User: Here are the two sequences.

Target, the putative DNA-binding transcriptional regulator AlpA from Hyphomicrobiales, possibly a single domain: MNYHPELPASGFVTPQWVKRRYSISNSTMYSWLAQDYLPKTYRVGPRAVRFRVEDIREFEAKLLSAGKEG

Starting antibody Fv: VH: QVQLQQWGAGLLKPSETLSLTCAVYGVSGPIYSWYWIRQPPGKGLEWIGEIWPGGYTRYNPSLKSRVTISVDTSKNQFSLKLSSVTAADTAVYYCARKDFRLTAGFLIPTEIWGQGTMVTVSS VL: DIQMTQSPSSLSASVGDRVTITCRASQSISSSLNWYQQKPGKAPKLLIYAASRLQSGVPSRFSGSGSGTDFTLTISSLQPEDFATYYCQQDNRTSKTFGQGTKLEIK

Modelled complex:
Amino acid sequence: MNYHPELPASGFVTPQWVKRRYSISNSTMYSWLAQDYLPKTYRVGPRAVRFRVEDIREFEAKLLSAGKEG
Amino acid sequence: QVQLQQWGAGLLKPSETLSLTCAVYGVSGPIYSWYWIRQPPGKGLEWIGEIWPGGYTRYNPSLKSRVTISVDTSKNQFSLKLSSVTAADTAVYYCARKDFRLTAGFLIPTEIWGQGTMVTVSS
Amino acid sequence: DIQMTQSPSSLSASVGDRVTITCRASQSISSSLNWYQQKPGKAPKLLIYAASRLQSGVPSRFSGSGSGTDFTLTISSLQPEDFATYYCQQDNRTSKTFGQGTKLEIK
């Protein structure tokens, strides 16, 4: 079982991957989306949304630079 | 590191508006939220609501018609207003802050609580 | 609204005992479940988040398990400082509901 799954080199990740990666609740993930902390999702099917890996990489890079200030 | 201090009037009459303030001291992380919880004497915890930067709020549906949570980011303060109080609103009220910090590729949550304010609604 | 039911409501145990507290959600909350410890006169303290993740600074004798509707908090070897009231909390949807609490008392 992956507690913190690794970010793939390219492609897309699921909302479940995001929740597992960051150990956050479902409500927290959607609050982050509503606050524009997380990148926007892309629809890949009728009930399927995904995050672009490149966008997740950018999100993590922003968090790392902001954390250095604090 | 992060510390919370809360204050506000502890004795109210029925129909008044409860007003509490919580101040946050210490380092601010990149991702954070604030929330209020209450606990009637001898009873369990009840989540009141939360607020995120930019004003996004979530409220307990049973309190939503009477509750407003707001934030003053310039003062690092957030507040709770609960209107039309009754004896059922007598409780210890806690403010809390949840921070998320990325370290070594993992997000580390922290959660800091105020010490609580006892609010009594008299007859 | 999601109701959270804890079992038992109170429990007497001795130092060194293995203690298990359960929490049931009225509908699936996936792994969006937190456990809190509260001592008299003090604010609650987060122990477990995301059903099984140990909060920083919490002793490893605490563990959480479960997903969906059934969740368990386990203390592998009870210590004197563990006598407290324990709450589960769901944070899957709009509201965030606590269980009614489990009071853990010294025998």

What is the site like?

Expert: It is mostly helical, spanning target Tyr22 to Tyr37 and Phe59 to Ala66, with Tyr3, His4 and Gly70 in nearby loops. The starting Fv has no reliable pose against it. All structures and binding effects here are model predictions, not experimental findings. Numbering is sequential along each chain, and each candidate is compared with the parent sequence, the best so far.

User: Does swapping VH phenylalanine 100 to leucine enhance affinity?

Expert: No, predicted affinity is diminished. This CDR-H3 swap trades an aromatic ring for a smaller branched chain. Neither version docks convincingly, so no particular contact can be blamed.

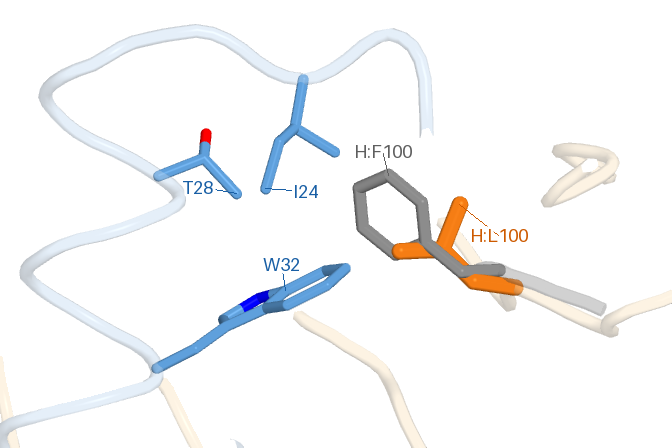
VH phenylalanine 100 to leucine near target Ile24, Thr28 and Trp32, with the old side chain gray, the new one orange and the target's residues blue. Dashes in these pictures mark polar contacts in a single prediction; the discussion ignores those that don't recur across predictions.

User: Does VL serine 32 to valine improve binding?

Expert: No, it is predicted to be roughly neutral. Replacing a hydroxyl with a small hydrophobic branch in CDR-L1 leaves the pose unsettled.

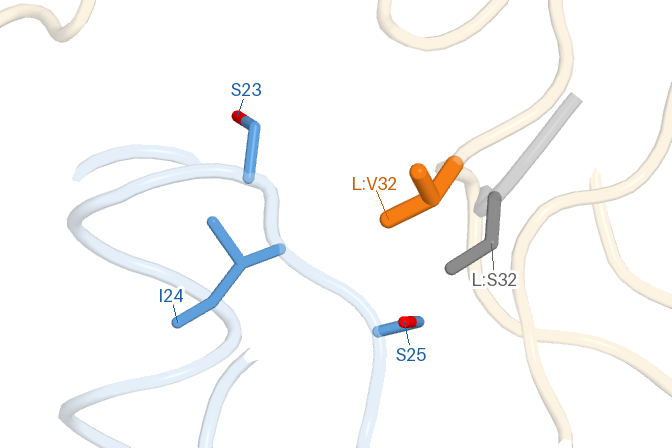
VL serine 32 to valine near target Ser23, Ile24 and Ser25, with the old binder laid onto the new pose.

User: How would you tag VL tyrosine 49 to aspartate: better, worse or tie?

Expert: Worse, by prediction. An aromatic framework residue becomes a short acid, but with both poses uncertain, the cause is unclear.

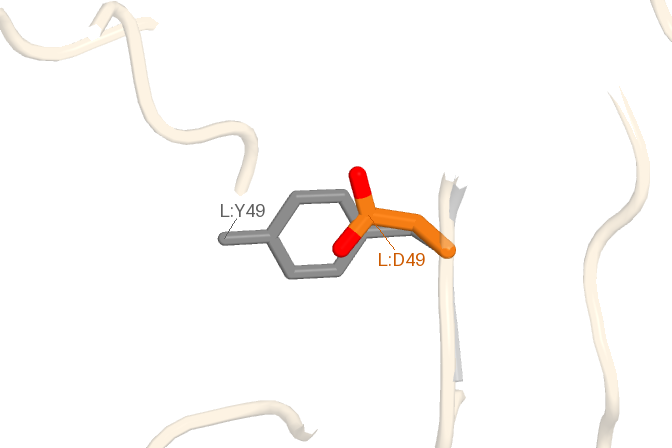
VL tyrosine 49 to aspartate, with the old binder laid onto the new pose and no target residue close enough to draw.

User: How does VH proline 53 to glutamate affect the favourability of binding?

Expert: It is essentially unaffected in the model. CDR-H2 loses a rigid ring and gains a negative charge, and still no dependable pose emerges.

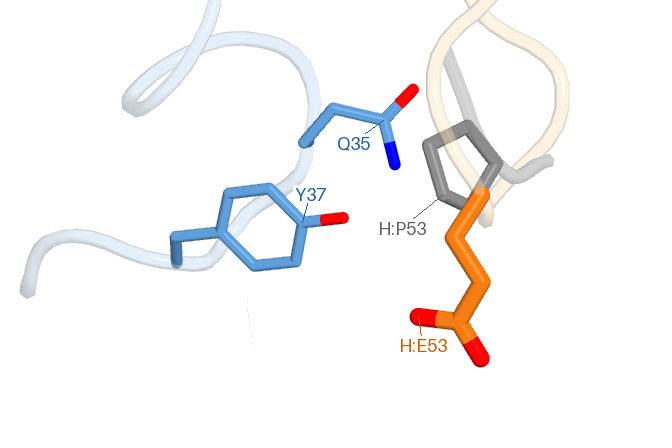
VH proline 53 to glutamate near target Gln35 and Tyr37.

User: How does VH arginine 58 to tyrosine fare?

Expert: It is predicted to fare worse. A flexible, positively charged hydrogen-bond donor in CDR-H2 gives way to a neutral ring, though neither pose is trustworthy enough to say why that matters. The starting Fv remains the parent sequence.

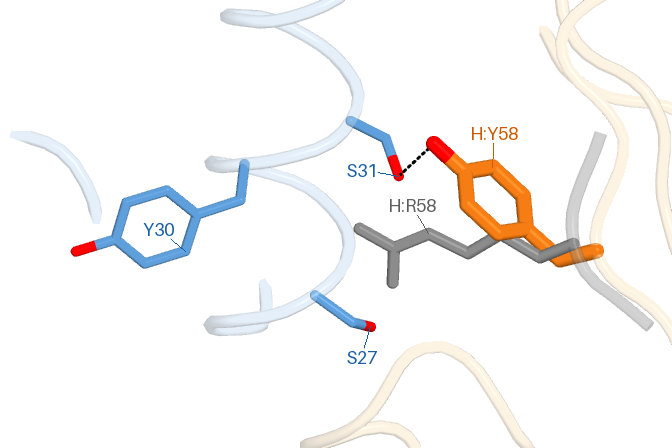
VH arginine 58 to tyrosine near target Ser27, Tyr30 and Ser31.

User: Would VH tyrosine 56 to leucine hurt the grip on the target?

Expert: No, it is predicted to improve it, and this candidate becomes the parent sequence. With tyrosine the pose is uncertain. With leucine it is well defined, and this CDR-H2 side chain rests against target Ser31. A compact aliphatic group may fit that helix surface more easily than a ring.

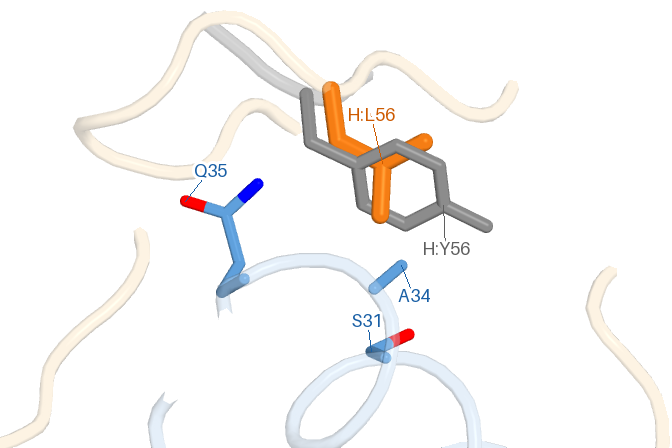
VH tyrosine 56 to leucine near target Ser31, Ala34 and Gln35.

User: Does VL arginine 53 to valine enhance affinity over that new parent?

Expert: No, predicted affinity is comparable. In CDR-L2, arginine hydrogen-bonds to target His4 and Ser23 and leans on His4, whereas valine only sits against target Asn2. Those hydrogen bonds seem dispensable, perhaps because water can substitute for them. Arginine stays.

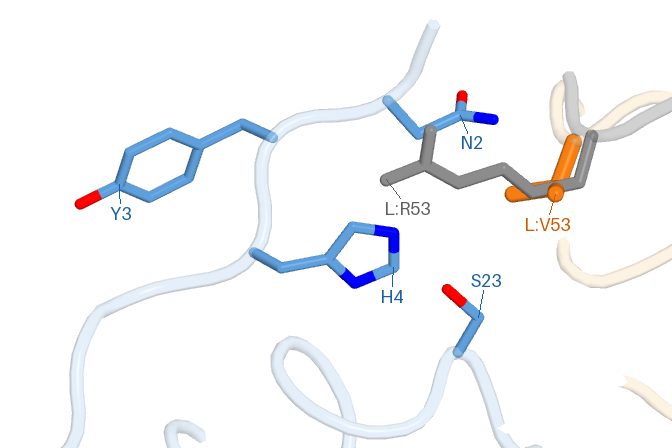
VL arginine 53 to valine near target Asn2, Tyr3, His4 and Ser23.

User: Does VL serine 32 to aspartate improve binding?

Expert: Yes, by a large predicted margin, and the swap is carried forward. Both residues lie against target Ser25 and hydrogen-bond to the backbone of target Asn26, so the contacts alone don't explain the gain. Asn26 does start a helix, however, where free backbone NH groups tend to welcome a negative charge. A carboxylate may exploit that in a way that neither serine nor valine can.

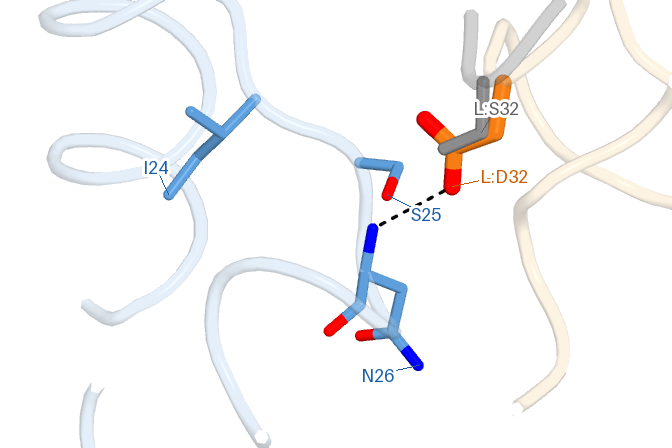
VL serine 32 to aspartate near target Ile24, Ser25 and Asn26.

User: Is VH glycine 54 to arginine better, worse or a tie?

Expert: Better, in the prediction, so it joins the parent sequence. Glycine offers only a backbone hydrogen bond from CDR-H2 to target Gln35. Arginine keeps that, lies along Gln35, hydrogen-bonds to its backbone and forms a salt bridge with target Asp36. The gain plausibly comes from a long, positive side chain reaching polar partners that glycine cannot.

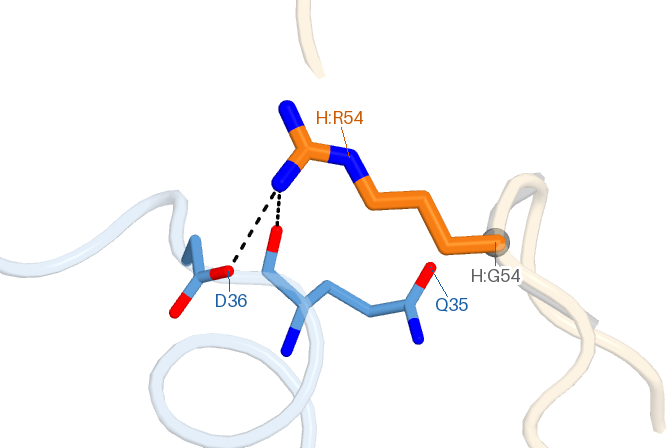
VH glycine 54 to arginine near target Gln35 and Asp36.

User: What does VL serine 30 to aspartate do to the favourability of binding?

Expert: The computed favourability is about the same, and serine stays. This CDR-L1 serine has no consistent contact with the target, and aspartate merely grazes target Lys19. Opposite charges probably gain little from so glancing an encounter.

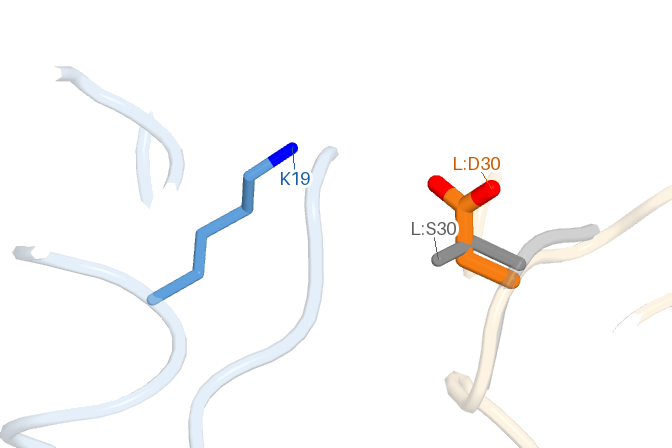
VL serine 30 to aspartate near target Lys19.

User: How does VH leucine 107 to glutamine fare against the parent?

Expert: About equally, by prediction, so leucine is kept. It nestles from CDR-H3 against target Tyr22, Trp32 and Leu63. Glutamine holds on to Tyr22 alone and adds a hydrogen bond to its backbone. Along the loop, VH Leu102 loses target Leu64 but gains Tyr22, and the VH Gly105 backbone hydrogen-bonds to target Arg21. The new contacts may offset the lost hydrophobic packing.

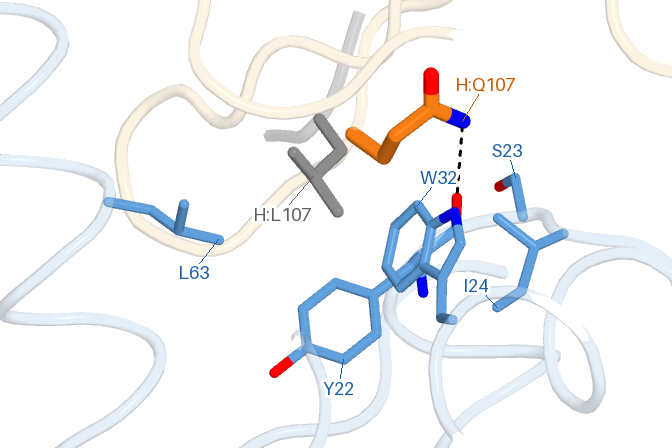
VH leucine 107 to glutamine near target Tyr22, Trp32 and Leu63.

User: Would VH phenylalanine 106 to isoleucine hurt the grip?

Expert: No, predicted binding holds steady, and the parent is unchanged. The CDR-H3 ring presses on target His4, while isoleucine only brushes it. As with VL Arg53, contact with His4 appears to count for little.

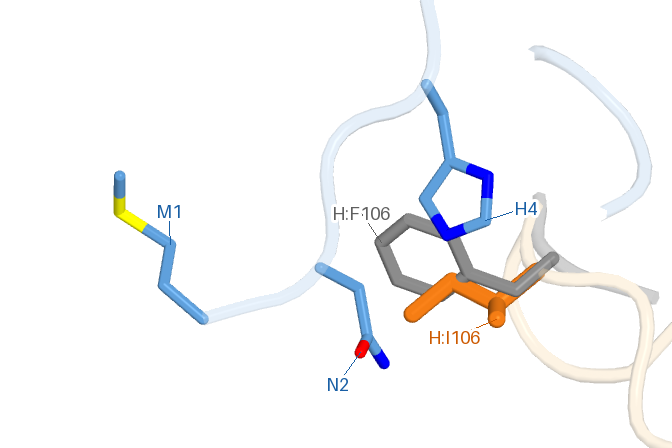
VH phenylalanine 106 to isoleucine near target Met1, Asn2 and His4.

User: Does VH proline 53 to glycine enhance affinity?

Expert: No, modelled affinity is comparable, and proline stays. Either residue only skims target Gln35 and Tyr37, but the neighbours shift. VH Arg54 gains a hydrogen bond to the target's Asp36 backbone and contact with Tyr37, the VH Gly55 backbone bonds to Gln35, and VH Trp52 loses Tyr37. The more flexible loop seems to rearrange without net benefit.

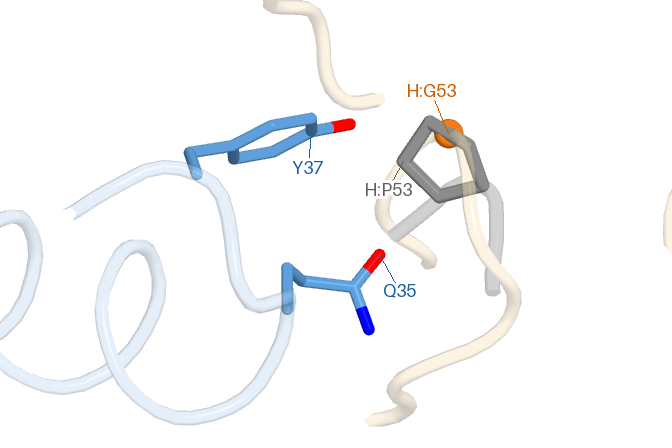
VH proline 53 to glycine near target Gln35 and Tyr37.

User: Does VH leucine 56 to phenylalanine improve binding?

Expert: No, it makes predicted binding worse, so leucine remains. Phenylalanine keeps the contact with target Ser31 and also reaches target Ala34, yet touching more does not help. Tyrosine also trails leucine here, which suggests that an aromatic ring is too bulky or the wrong shape.

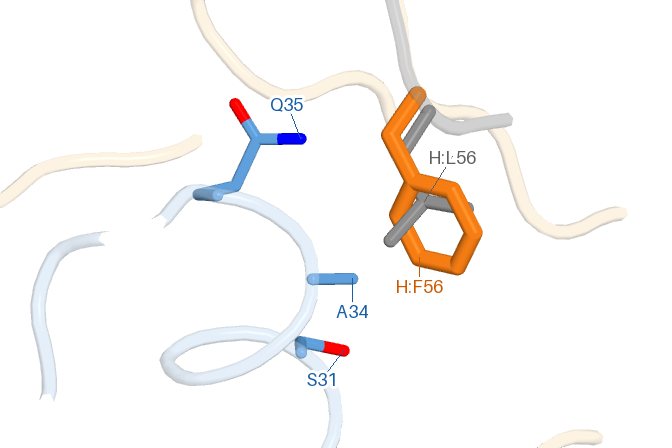
VH leucine 56 to phenylalanine near target Ser31, Ala34 and Gln35.

User: Better, worse or tie for VL asparagine 92 to histidine?

Expert: A predicted tie, and asparagine stays. Both make the same backbone-to-backbone hydrogen bond from CDR-L3 to target Ser27, which may be why the side chain matters little. Histidine adds contact with target Asn26, and VL Ala50 meets target Ser23, without evident gain.

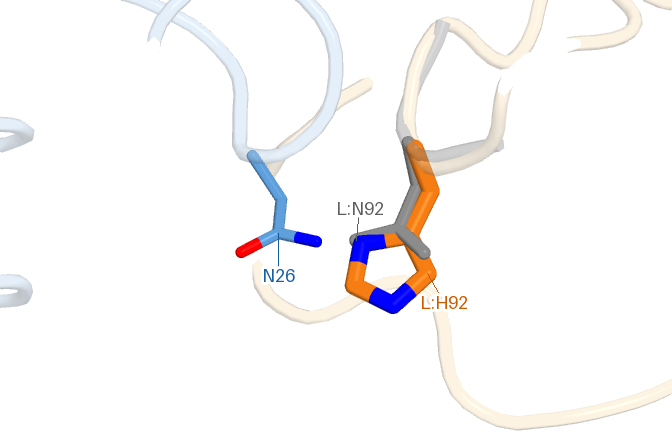
VL asparagine 92 to histidine near target Asn26.

User: How is the favourability of binding affected by VH leucine 102 to phenylalanine?

Expert: It is practically unchanged in the model, so leucine is retained. Both side chains pack from CDR-H3 against target Leu63 and Leu64. This hydrophobic patch apparently has room for a ring but does not reward one.

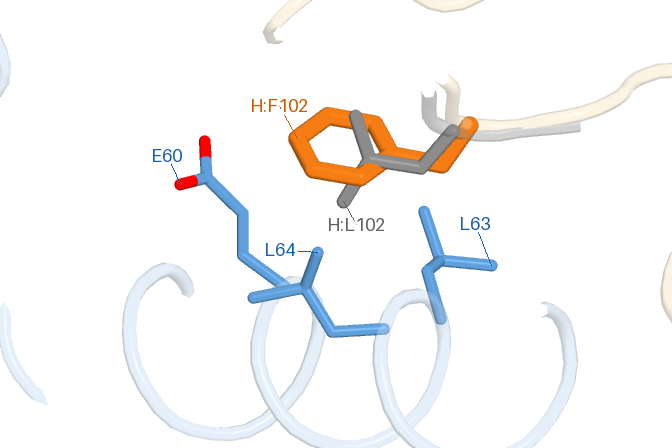
VH leucine 102 to phenylalanine near target Glu60, Leu63 and Leu64.

User: How does VL aspartate 32 to serine fare?

Expert: It is predicted to fare worse, so aspartate stays. Serine still touches target Ser25 but now lacks the hydrogen bond to the Asn26 backbone. Other contacts go too: VH Phe100 with target Thr28, VL Arg53 with target Tyr3, and VL Asp91's packing on Ser25. Meanwhile VH Arg101 packs against target Gly67 and bonds to its backbone, and the VH Gly105 backbone bonds to target His4. The shift suggests that aspartate helps seat the whole Fv.

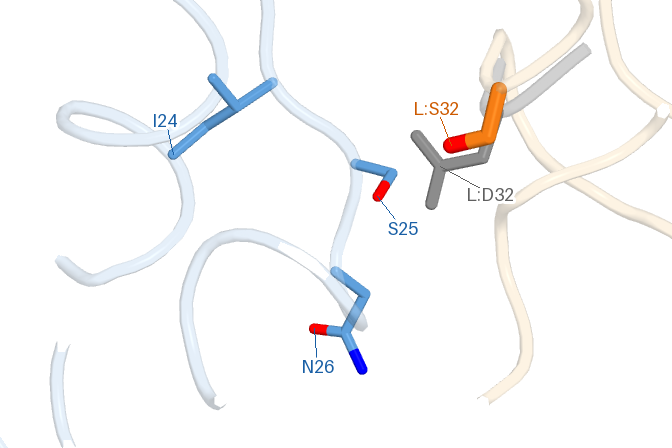
VL aspartate 32 to serine near target Ile24, Ser25 and Asn26.

User: Which design is best overall?

Expert: The one carrying VH tyrosine 56 to leucine, VL serine 32 to aspartate and VH glycine 54 to arginine. It is predicted to bind far better than the starting Fv, with a confidently modelled interface.

Its sequence: VH: QVQLQQWGAGLLKPSETLSLTCAVYGVSGPIYSWYWIRQPPGKGLEWIGEIWPRGLTRYNPSLKSRVTISVDTSKNQFSLKLSSVTAADTAVYYCARKDFRLTAGFLIPTEIWGQGTMVTVSS VL: DIQMTQSPSSLSASVGDRVTITCRASQSISSDLNWYQQKPGKAPKLLIYAASRLQSGVPSRFSGSGSGTDFTLTISSLQPEDFATYYCQQDNRTSKTFGQGTKLEIK

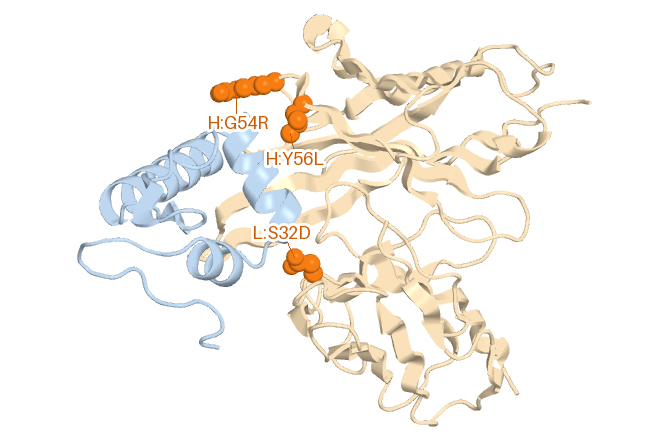
The whole final complex, with the target pale blue, the binder pale orange and the side chains that differ from the start as orange spheres.

User: So what does this target want from a binder?

Expert: The predictions favor a hydrophobic centre with well-placed charges around it. VH Ile31, Trp52, Phe100 and Leu107 gather around target Trp32, while VH Pro30 and Leu102 cover target Leu63. Beside them, VL Asp91, Asn92 and Lys96 hydrogen-bond to target Ser27. Of these binder residues, Pro30, Ile31, Trp52, Asp91 and Lys96 are never swapped, so their preferences are unknown.

The clearest predicted gains come from aspartate at VL 32, facing the helix start at target Asn26; a compact aliphatic side chain at VH 56, against target Ser31; and arginine at VH 54, reaching target Gln35 and Asp36.

The predictions argue against aromatic rings at VH 56 and a return to serine at VL 32. They also favor keeping VH Phe100, VH Arg58 and VL Tyr49. In the best design, Phe100 packs against target Ile24, Thr28 and Trp32, Arg58 hydrogen-bonds to Ser31, and Tyr49 rests on Ser23. That may explain why replacing them costs predicted binding, although those comparisons lack reliable poses.

The swaps tried at VH 53, 102, 106 and 107 and at VL 30, 53 and 92 make little predicted difference, and an extra contact alone is no reason to expect tighter binding.